# Shaping a minibinder against a Sel1 repeat protein

The target is a Sel1 repeat family protein from Bacillota, and the sequence used here may be a single domain of it.

Target sequence: MDELKEAIAQLLEKEEIHDALPMMKQAANWGDLESQKQLIDIFLHGKYGIVFDPKNGFAYARLAAMNGDAQAMYEFARLNKEGIGCAKNMEQAFYFMNKAATARYPFAYDELAVMYLMGQGCQKDIEQAGFWNLKALEQLGHTPEIDKHARMIKKALEKA

The binder is a helical miniprotein of 83 residues.

Starting design: MSRAARNYDRFYRLSDSPAFRRFMSTGRSPRESYRFLQAVAGPDPEERRELAEEYAGDPEMSEIIAEMFDYVERLRAEGDPAF

The site lies near the target's C-terminal end. One helical stretch presents the hydrophobic F131, L134 and L137 alongside the acidic E127 and E138. H142 follows in a loop, and a further helical stretch presents A150, I153, K154, L157 and E158.

All structures and binding effects here are model predictions, and experiments might show something different. Each trial makes two replacements in the current lead, meaning the best design so far, and is compared with it. Because replacements come in pairs, their individual effects can only be inferred.

## Around the target's L157, F131 and E138

Trial 1 makes the binder replacements A5->Q and P30->I. A5, in helix 1, lies against the target's L157 and E158, while P30, in helix 3, rests on the target's F131. What do larger side chains do at these positions?

Result: Predicted binding is much weaker, and the starting design remains the current lead. The variant has no reliable placement on the target, so its contacts cannot explain the loss. One or both positions may have little room to spare.

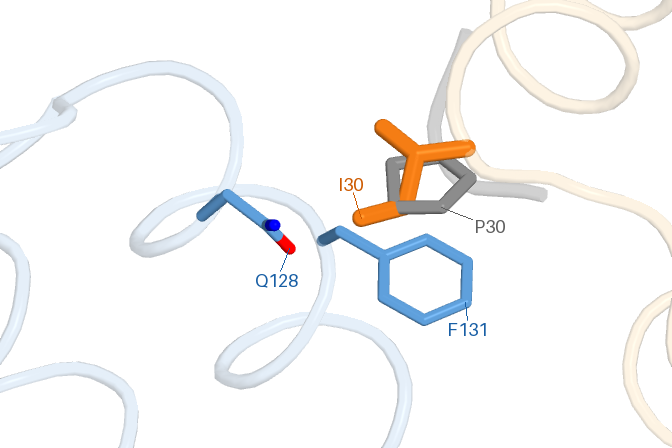
Binder P30->I is shown near the target's Q128 and F131, with the old side chain in gray, the new one in orange and target residues in blue. In every panel, a dashed line is a polar contact in that particular model; the text goes by what most predictions agree on, which may be fewer bonds.

Trial 2 pairs Y8->R with R21->E. Y8, in binder helix 1, nestles among the target's G130, L134, A150, I153 and L157, and hydrogen bonds to N133 and the backbone of G130. R21, in helix 2, forms a salt bridge with the target's E138. How does the interface respond to the new charges?

Result: Predicted affinity decreases sharply, and the pair is dropped. No dependable bound arrangement emerges. Arginine probably suits the largely nonpolar surroundings of position 8 poorly, and glutamate at 21 would face a like charge.

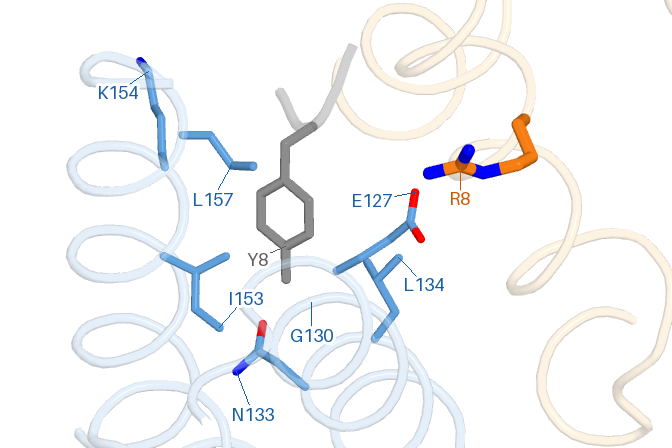
Binder Y8->R, with the variant laid onto the earlier design's pose, is shown among the target's G130, N133, L134, I153 and L157.

Trial 3 combines S25->R and P30->A. S25, in binder helix 2, makes no consistent contact with the target, and P30 touches the target's F131. What follows from lengthening one side chain and trimming the other?

Result: Predicted binding is stronger, and both replacements enter the current lead. R25 reaches the target's E138 and forms a salt bridge, while A30 keeps the contact with F131. The added charge pairing is a plausible cause, though alanine may also help by fitting beside the aromatic ring without the bulk of isoleucine.

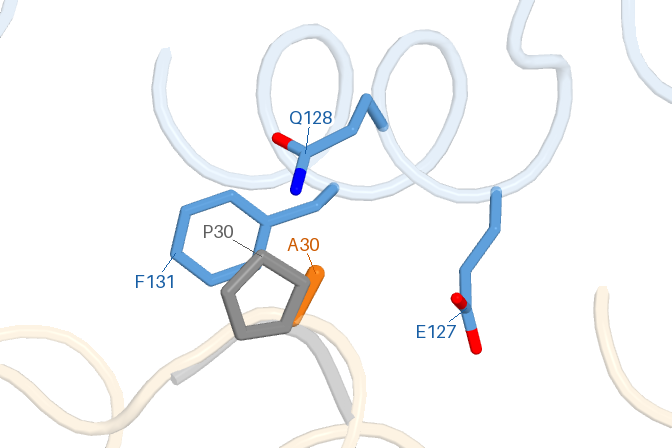
Binder P30->A is shown with the target's E127, Q128 and F131.

## Along the target's helix from F131 to E138

Trial 4 makes Y12->H and S15->R in binder helix 1. Y12 touches the target's L137, H142, D147 and A150 and hydrogen bonds to D147. S15 sits against the target's L137. How do histidine and arginine fare here?

Result: The pair is predicted to be highly damaging and is not kept. The binder's position becomes uncertain. A long, charged arginine may fit badly against L137, and histidine offers less nonpolar surface than tyrosine.

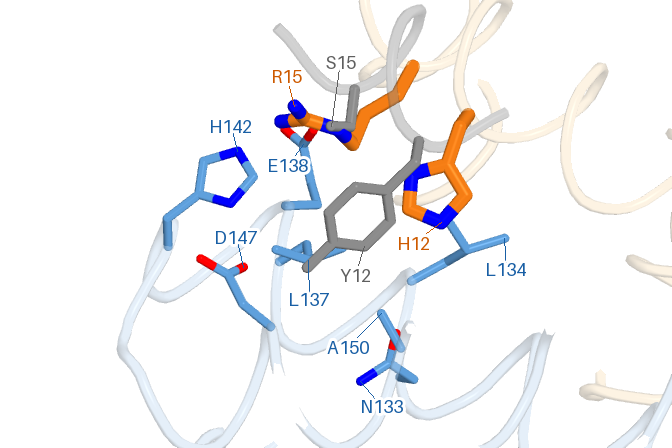
Binder Y12->H and S15->R are shown near the target's L137, H142, D147 and A150.

Trial 5 tries F20->H with R31->K. F20, in binder helix 2, lies against the target's L134 and E138, whereas R31, in helix 3, only grazes the target's E127. What happens when one ring replaces another and one positive side chain replaces another?

Result: These replacements are expected to reduce affinity greatly, so the current lead stands. There is no trustworthy complex to inspect. F20->H is the likelier cause, since it puts a polar ring beside a leucine, while R31->K preserves charge at a marginal contact.

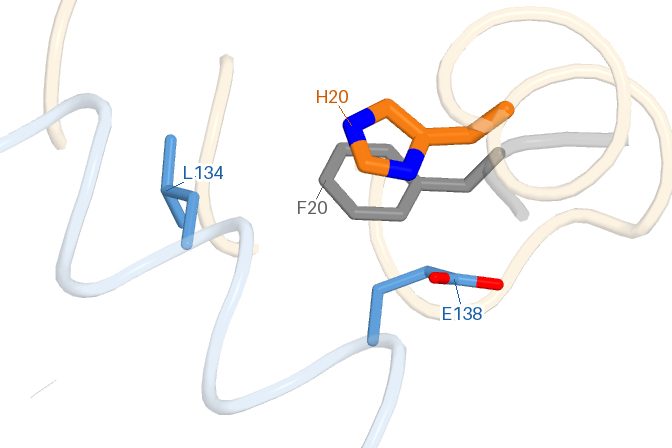
Binder F20->H is shown with the target's L134 and E138.

Trial 6 changes two binder serines, S15->A and S33->V. S15 contacts the target's L137, and S33, in helix 3, contacts the target's F131. What is the effect of removing their hydroxyl groups?

Result: Predicted affinity increases, and this variant becomes the current lead. A15 and V33 keep the same partners. Elsewhere, binder M1 gains a contact with the target's E158, and the backbone of binder M24 loses its hydrogen bond to K135. Small nonpolar side chains probably match leucine and phenylalanine better than serine does, because burying a hydroxyl without a partner is costly.

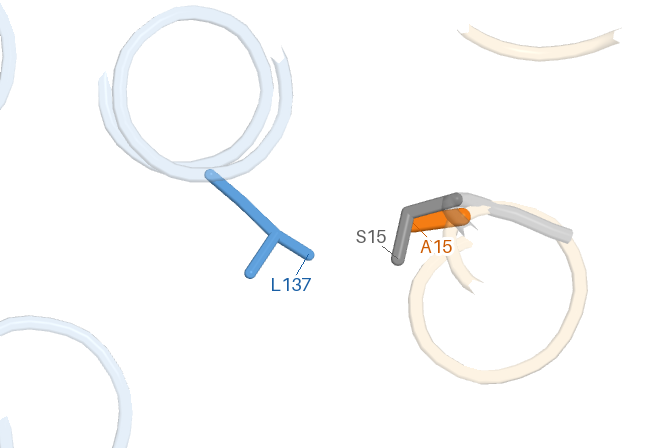
Binder S15->A is shown beside the target's L137.

## The target's L134 and the polar rim at K154 and H142

Trial 7 introduces D9->S and Y12->D. D9, in binder helix 1, forms a salt bridge with the target's K154, and Y12 still spans the target's L137, H142, D147 and A150. What comes of moving the negative charge one turn along the helix?

Result: Predicted binding is far weaker, and neither replacement is retained. The variant cannot be placed with confidence. Serine cannot make the salt bridge, and aspartate at 12 would bring a charge close to both nonpolar residues and the acidic D147, so either could contribute.

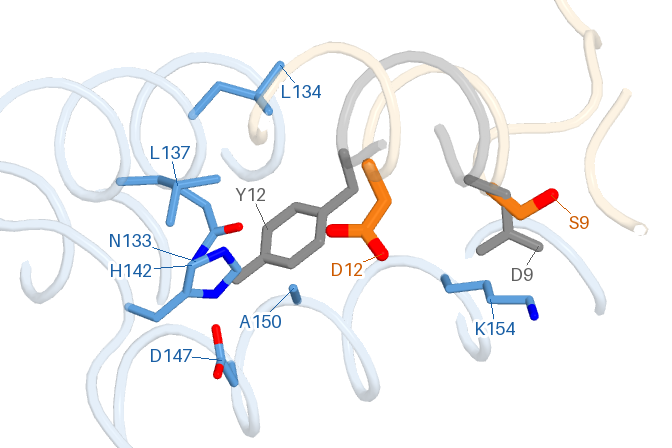
Binder Y12->D and D9->S, with the variant laid onto the earlier design's pose, are shown near the target's L137, D147, A150 and K154.

Trial 8 pairs F11->W with V33->A. F11, in binder helix 1, leans on the target's L134, and V33 meets the target's F131. How does the design respond to more bulk at one hydrophobic contact and less at the other?

Result: A large decrease in predicted affinity leaves the current lead in place. W11 still touches L134, A33 still touches F131, and the backbone hydrogen bond from binder M24 to the target's K135 returns. The contacts therefore do not explain the loss. Tryptophan may fit awkwardly, or alanine may cover F131 less fully than valine.

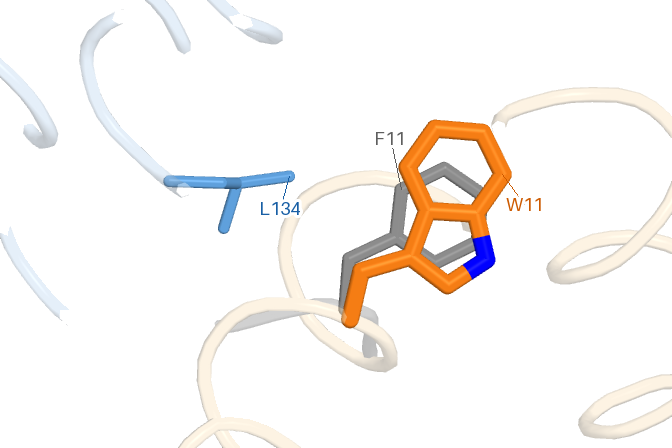
Binder F11->W is shown against the target's L134.

Trial 9 makes D16->K and R21->L. D16, in binder helix 1, hydrogen bonds to the target's H142, and R21 pairs with the target's E138. What happens when one charge is reversed and the other removed?

Result: The pair is expected to reduce affinity substantially and is discarded. K16 only brushes the target's G141 and H142, and L21 touches E138 without a salt bridge. Binder F20 and M24 both lose contact with L134, and M24 also loses E138. This suggests that the polar links help hold helix 2 against the target.

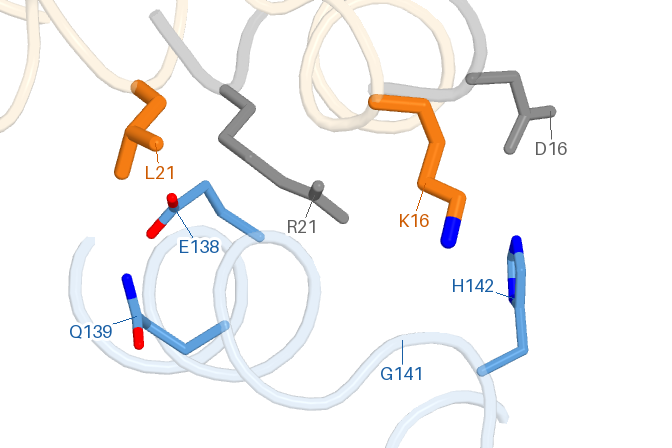
Binder R21->L and D16->K are shown with the target's E138, Q139, G141 and H142.

Trial 10 combines D16->H with F20->L. Binder D16 is the hydrogen bond partner of the target's H142, and F20 covers the target's L134 and E138. Can another hydrogen-bonding residue and another hydrophobic one take over these roles?

Result: Predicted binding is much weaker, and the current lead is unchanged. With no well-defined complex, the reason is uncertain. Histidine may not reproduce the geometry of aspartate, and position 20 may need a side chain that is both aromatic and nonpolar.

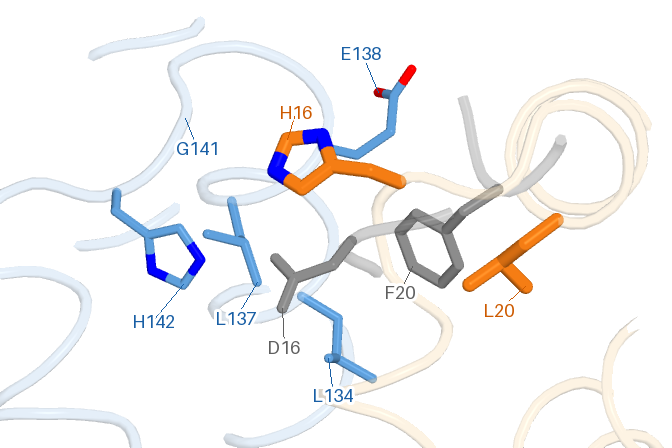
Binder D16->H and F20->L are shown near the target's L134, L137, E138 and H142.

## The contact faces of binder helices 1 and 2

Trial 11 makes A4->M and A5->V near the start of binder helix 1. Both alanines touch the target's L157, and A5 also reaches E158. What do larger hydrophobic side chains do beside this leucine?

Result: Predicted affinity decreases, so the alanines stay. M4 has no stable contact with the target, V5 retains only L157, and binder S2 loses its hydrogen bond to the L157 backbone. Small residues seem to let this end of the helix approach closely, which would also fit the A5->Q variant.

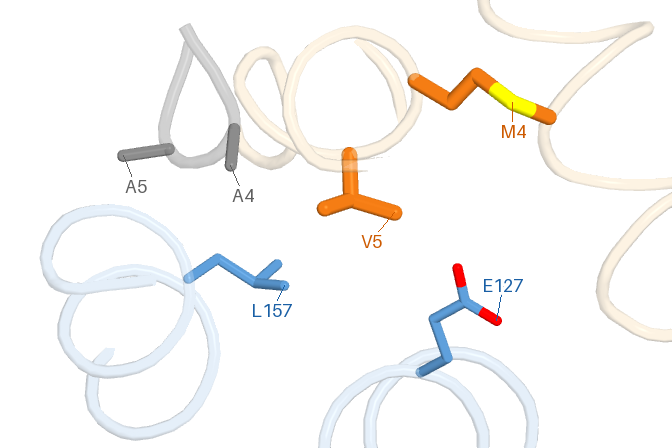
Binder A5->V and A4->M, with the old binder laid onto the new pose, are shown with the target's E127 and L157.

Trial 12 tries F11->S and M24->L. Binder F11 contacts the target's L134, while M24, in helix 2, stretches across the target's F131, L134, K135 and E138. How do a small polar residue and a branched hydrophobic one perform in their places?

Result: Together they are predicted to be severely damaging, and both are set aside. No reliable binding mode appears. Serine would remove nonpolar cover from L134, and leucine may lack the flexible reach of methionine.

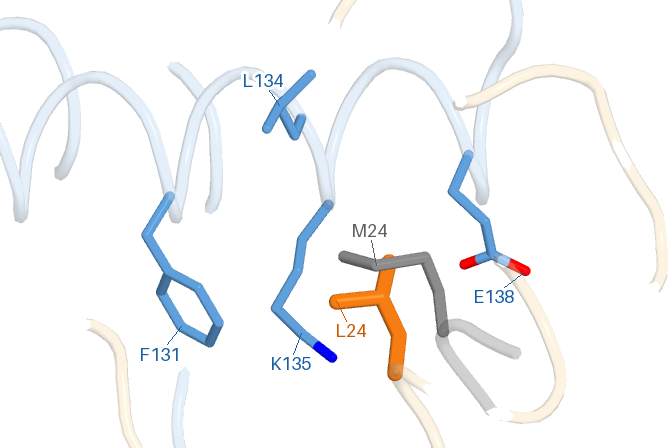
Binder M24->L is shown among the target's F131, L134, K135 and E138.

Trial 13 pairs D9->E with Y12->L. Binder D9 makes the salt bridge to the target's K154. Y12 touches the target's L137, H142, D147 and A150, with a hydrogen bond to D147. What follows from a longer acid at 9 and an aliphatic side chain at 12?

Result: The pair is expected to enhance affinity and joins the current lead. E9 preserves the salt bridge, L12 touches only A150, and binder Y8 gains a contact with K154. The hydrogen bond to D147 thus appears dispensable in this setting. Leucine keeps position 12 hydrophobic, unlike histidine or aspartate, and both new residues favor helices more than those they replace, which may help seat helix 1.

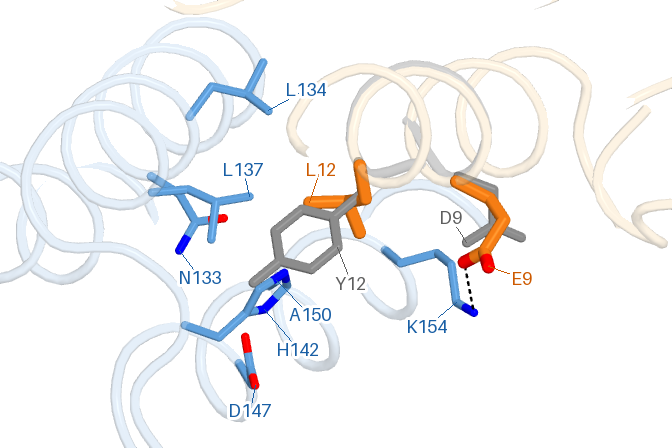
Binder Y12->L and D9->E are shown near the target's L137, H142, D147, A150 and K154.

## Binder helix 3 beside the target's E127

Trial 14 makes Y34->F and E54->R. Y34, in binder helix 3, lies against the target's E127, G130 and F131 and hydrogen bonds to the backbone of E127 and F131. E54, in helix 4, has no lasting contact with the target. What do removing the hydroxyl and reversing this charge do?

Result: Predicted binding is about the same, and the current lead is retained. F34 loses the hydrogen bonds but keeps its other contacts and adds the target's L134. The backbone of binder S2 also gains a hydrogen bond to E158. The new contacts may offset those lost.

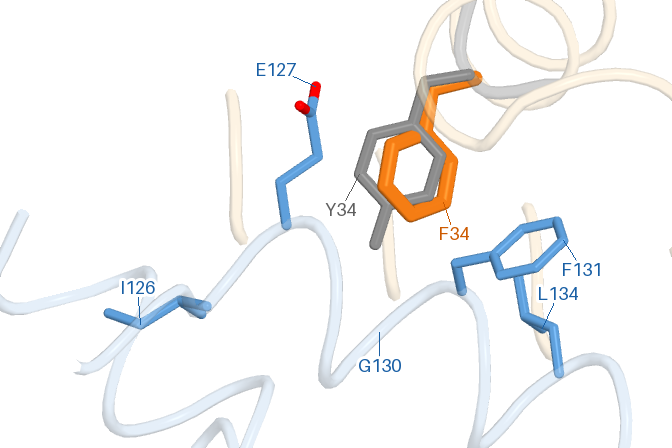
Binder Y34->F is shown with the target's I126, E127, G130, F131 and L134.

Trial 15 combines Y34->F with E50->R. Binder Y34 again starts against the target's E127, G130 and F131 with its hydrogen bonds intact, and E50, in helix 4, does not consistently touch the target. Does the choice of accompanying replacement matter?

Result: Predicted affinity is essentially unchanged, and this pair is not carried forward either. F34 again touches E127, G130, F131 and L134. The two trials together suggest that the hydroxyl is optional and that these helix 4 charges have little influence.

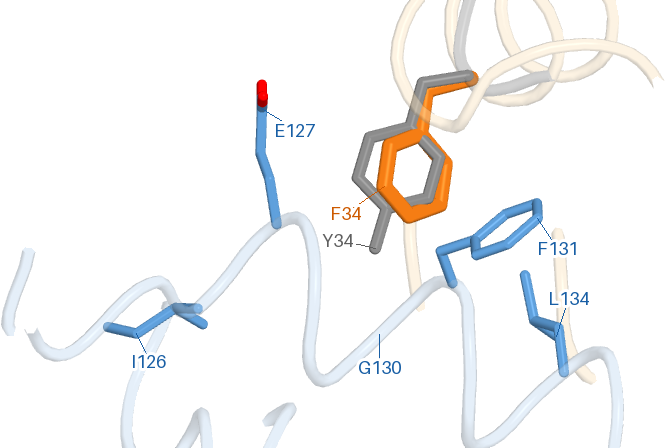
Binder Y34->F is shown in this variant beside the target's I126, E127, G130, F131 and L134.

## The whole interface

The best design is the one from trial 13, carrying D9->E, Y12->L, S15->A, S25->R, P30->A and S33->V. Its predicted binding is much stronger than that of the starting design, and its interface is modelled with confidence.

Final design: MSRAARNYERFLRLADSPAFRRFMRTGRSAREVYRFLQAVAGPDPEERRELAEEYAGDPEMSEIIAEMFDYVERLRAEGDPAF

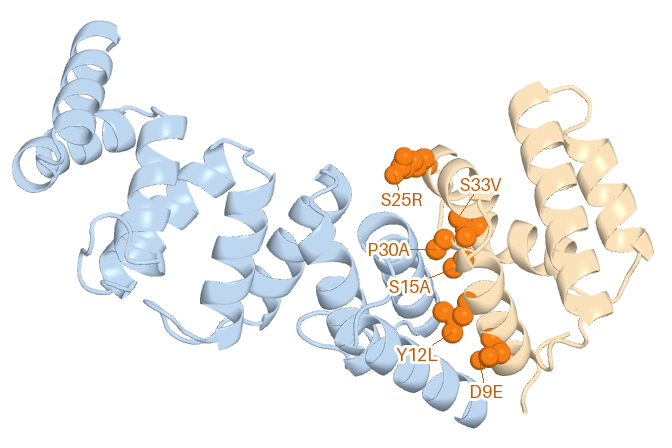
The whole final complex is shown with the target in pale blue, the binder in pale orange and the side chains that differ from the start as orange spheres.

The predictions favor a hydrophobic center, with binder Y8, F11, F20 and M24 gathered around the target's L134 and Y8 also hydrogen bonding to G130 and N133. Around it they favor modest nonpolar side chains: alanines at 4 and 5 against the target's L157, leucine at 12 against A150, alanine at 15 against L137, and alanine at 30 with valine at 33 against F131. Either tyrosine or phenylalanine is predicted to be tolerated at 34.

At the rim, they favor complementary polar groups: an acid at binder position 9 for the target's K154, aspartate at 16 for H142, and arginines at 21 and 25 for E138. Although paired replacements leave individual causes open, the predictions argue against bulk at 4, 5 and 30, polar or charged replacements at the hydrophobic contacts, reshaping the central side chains, and removing or reversing the rim charges.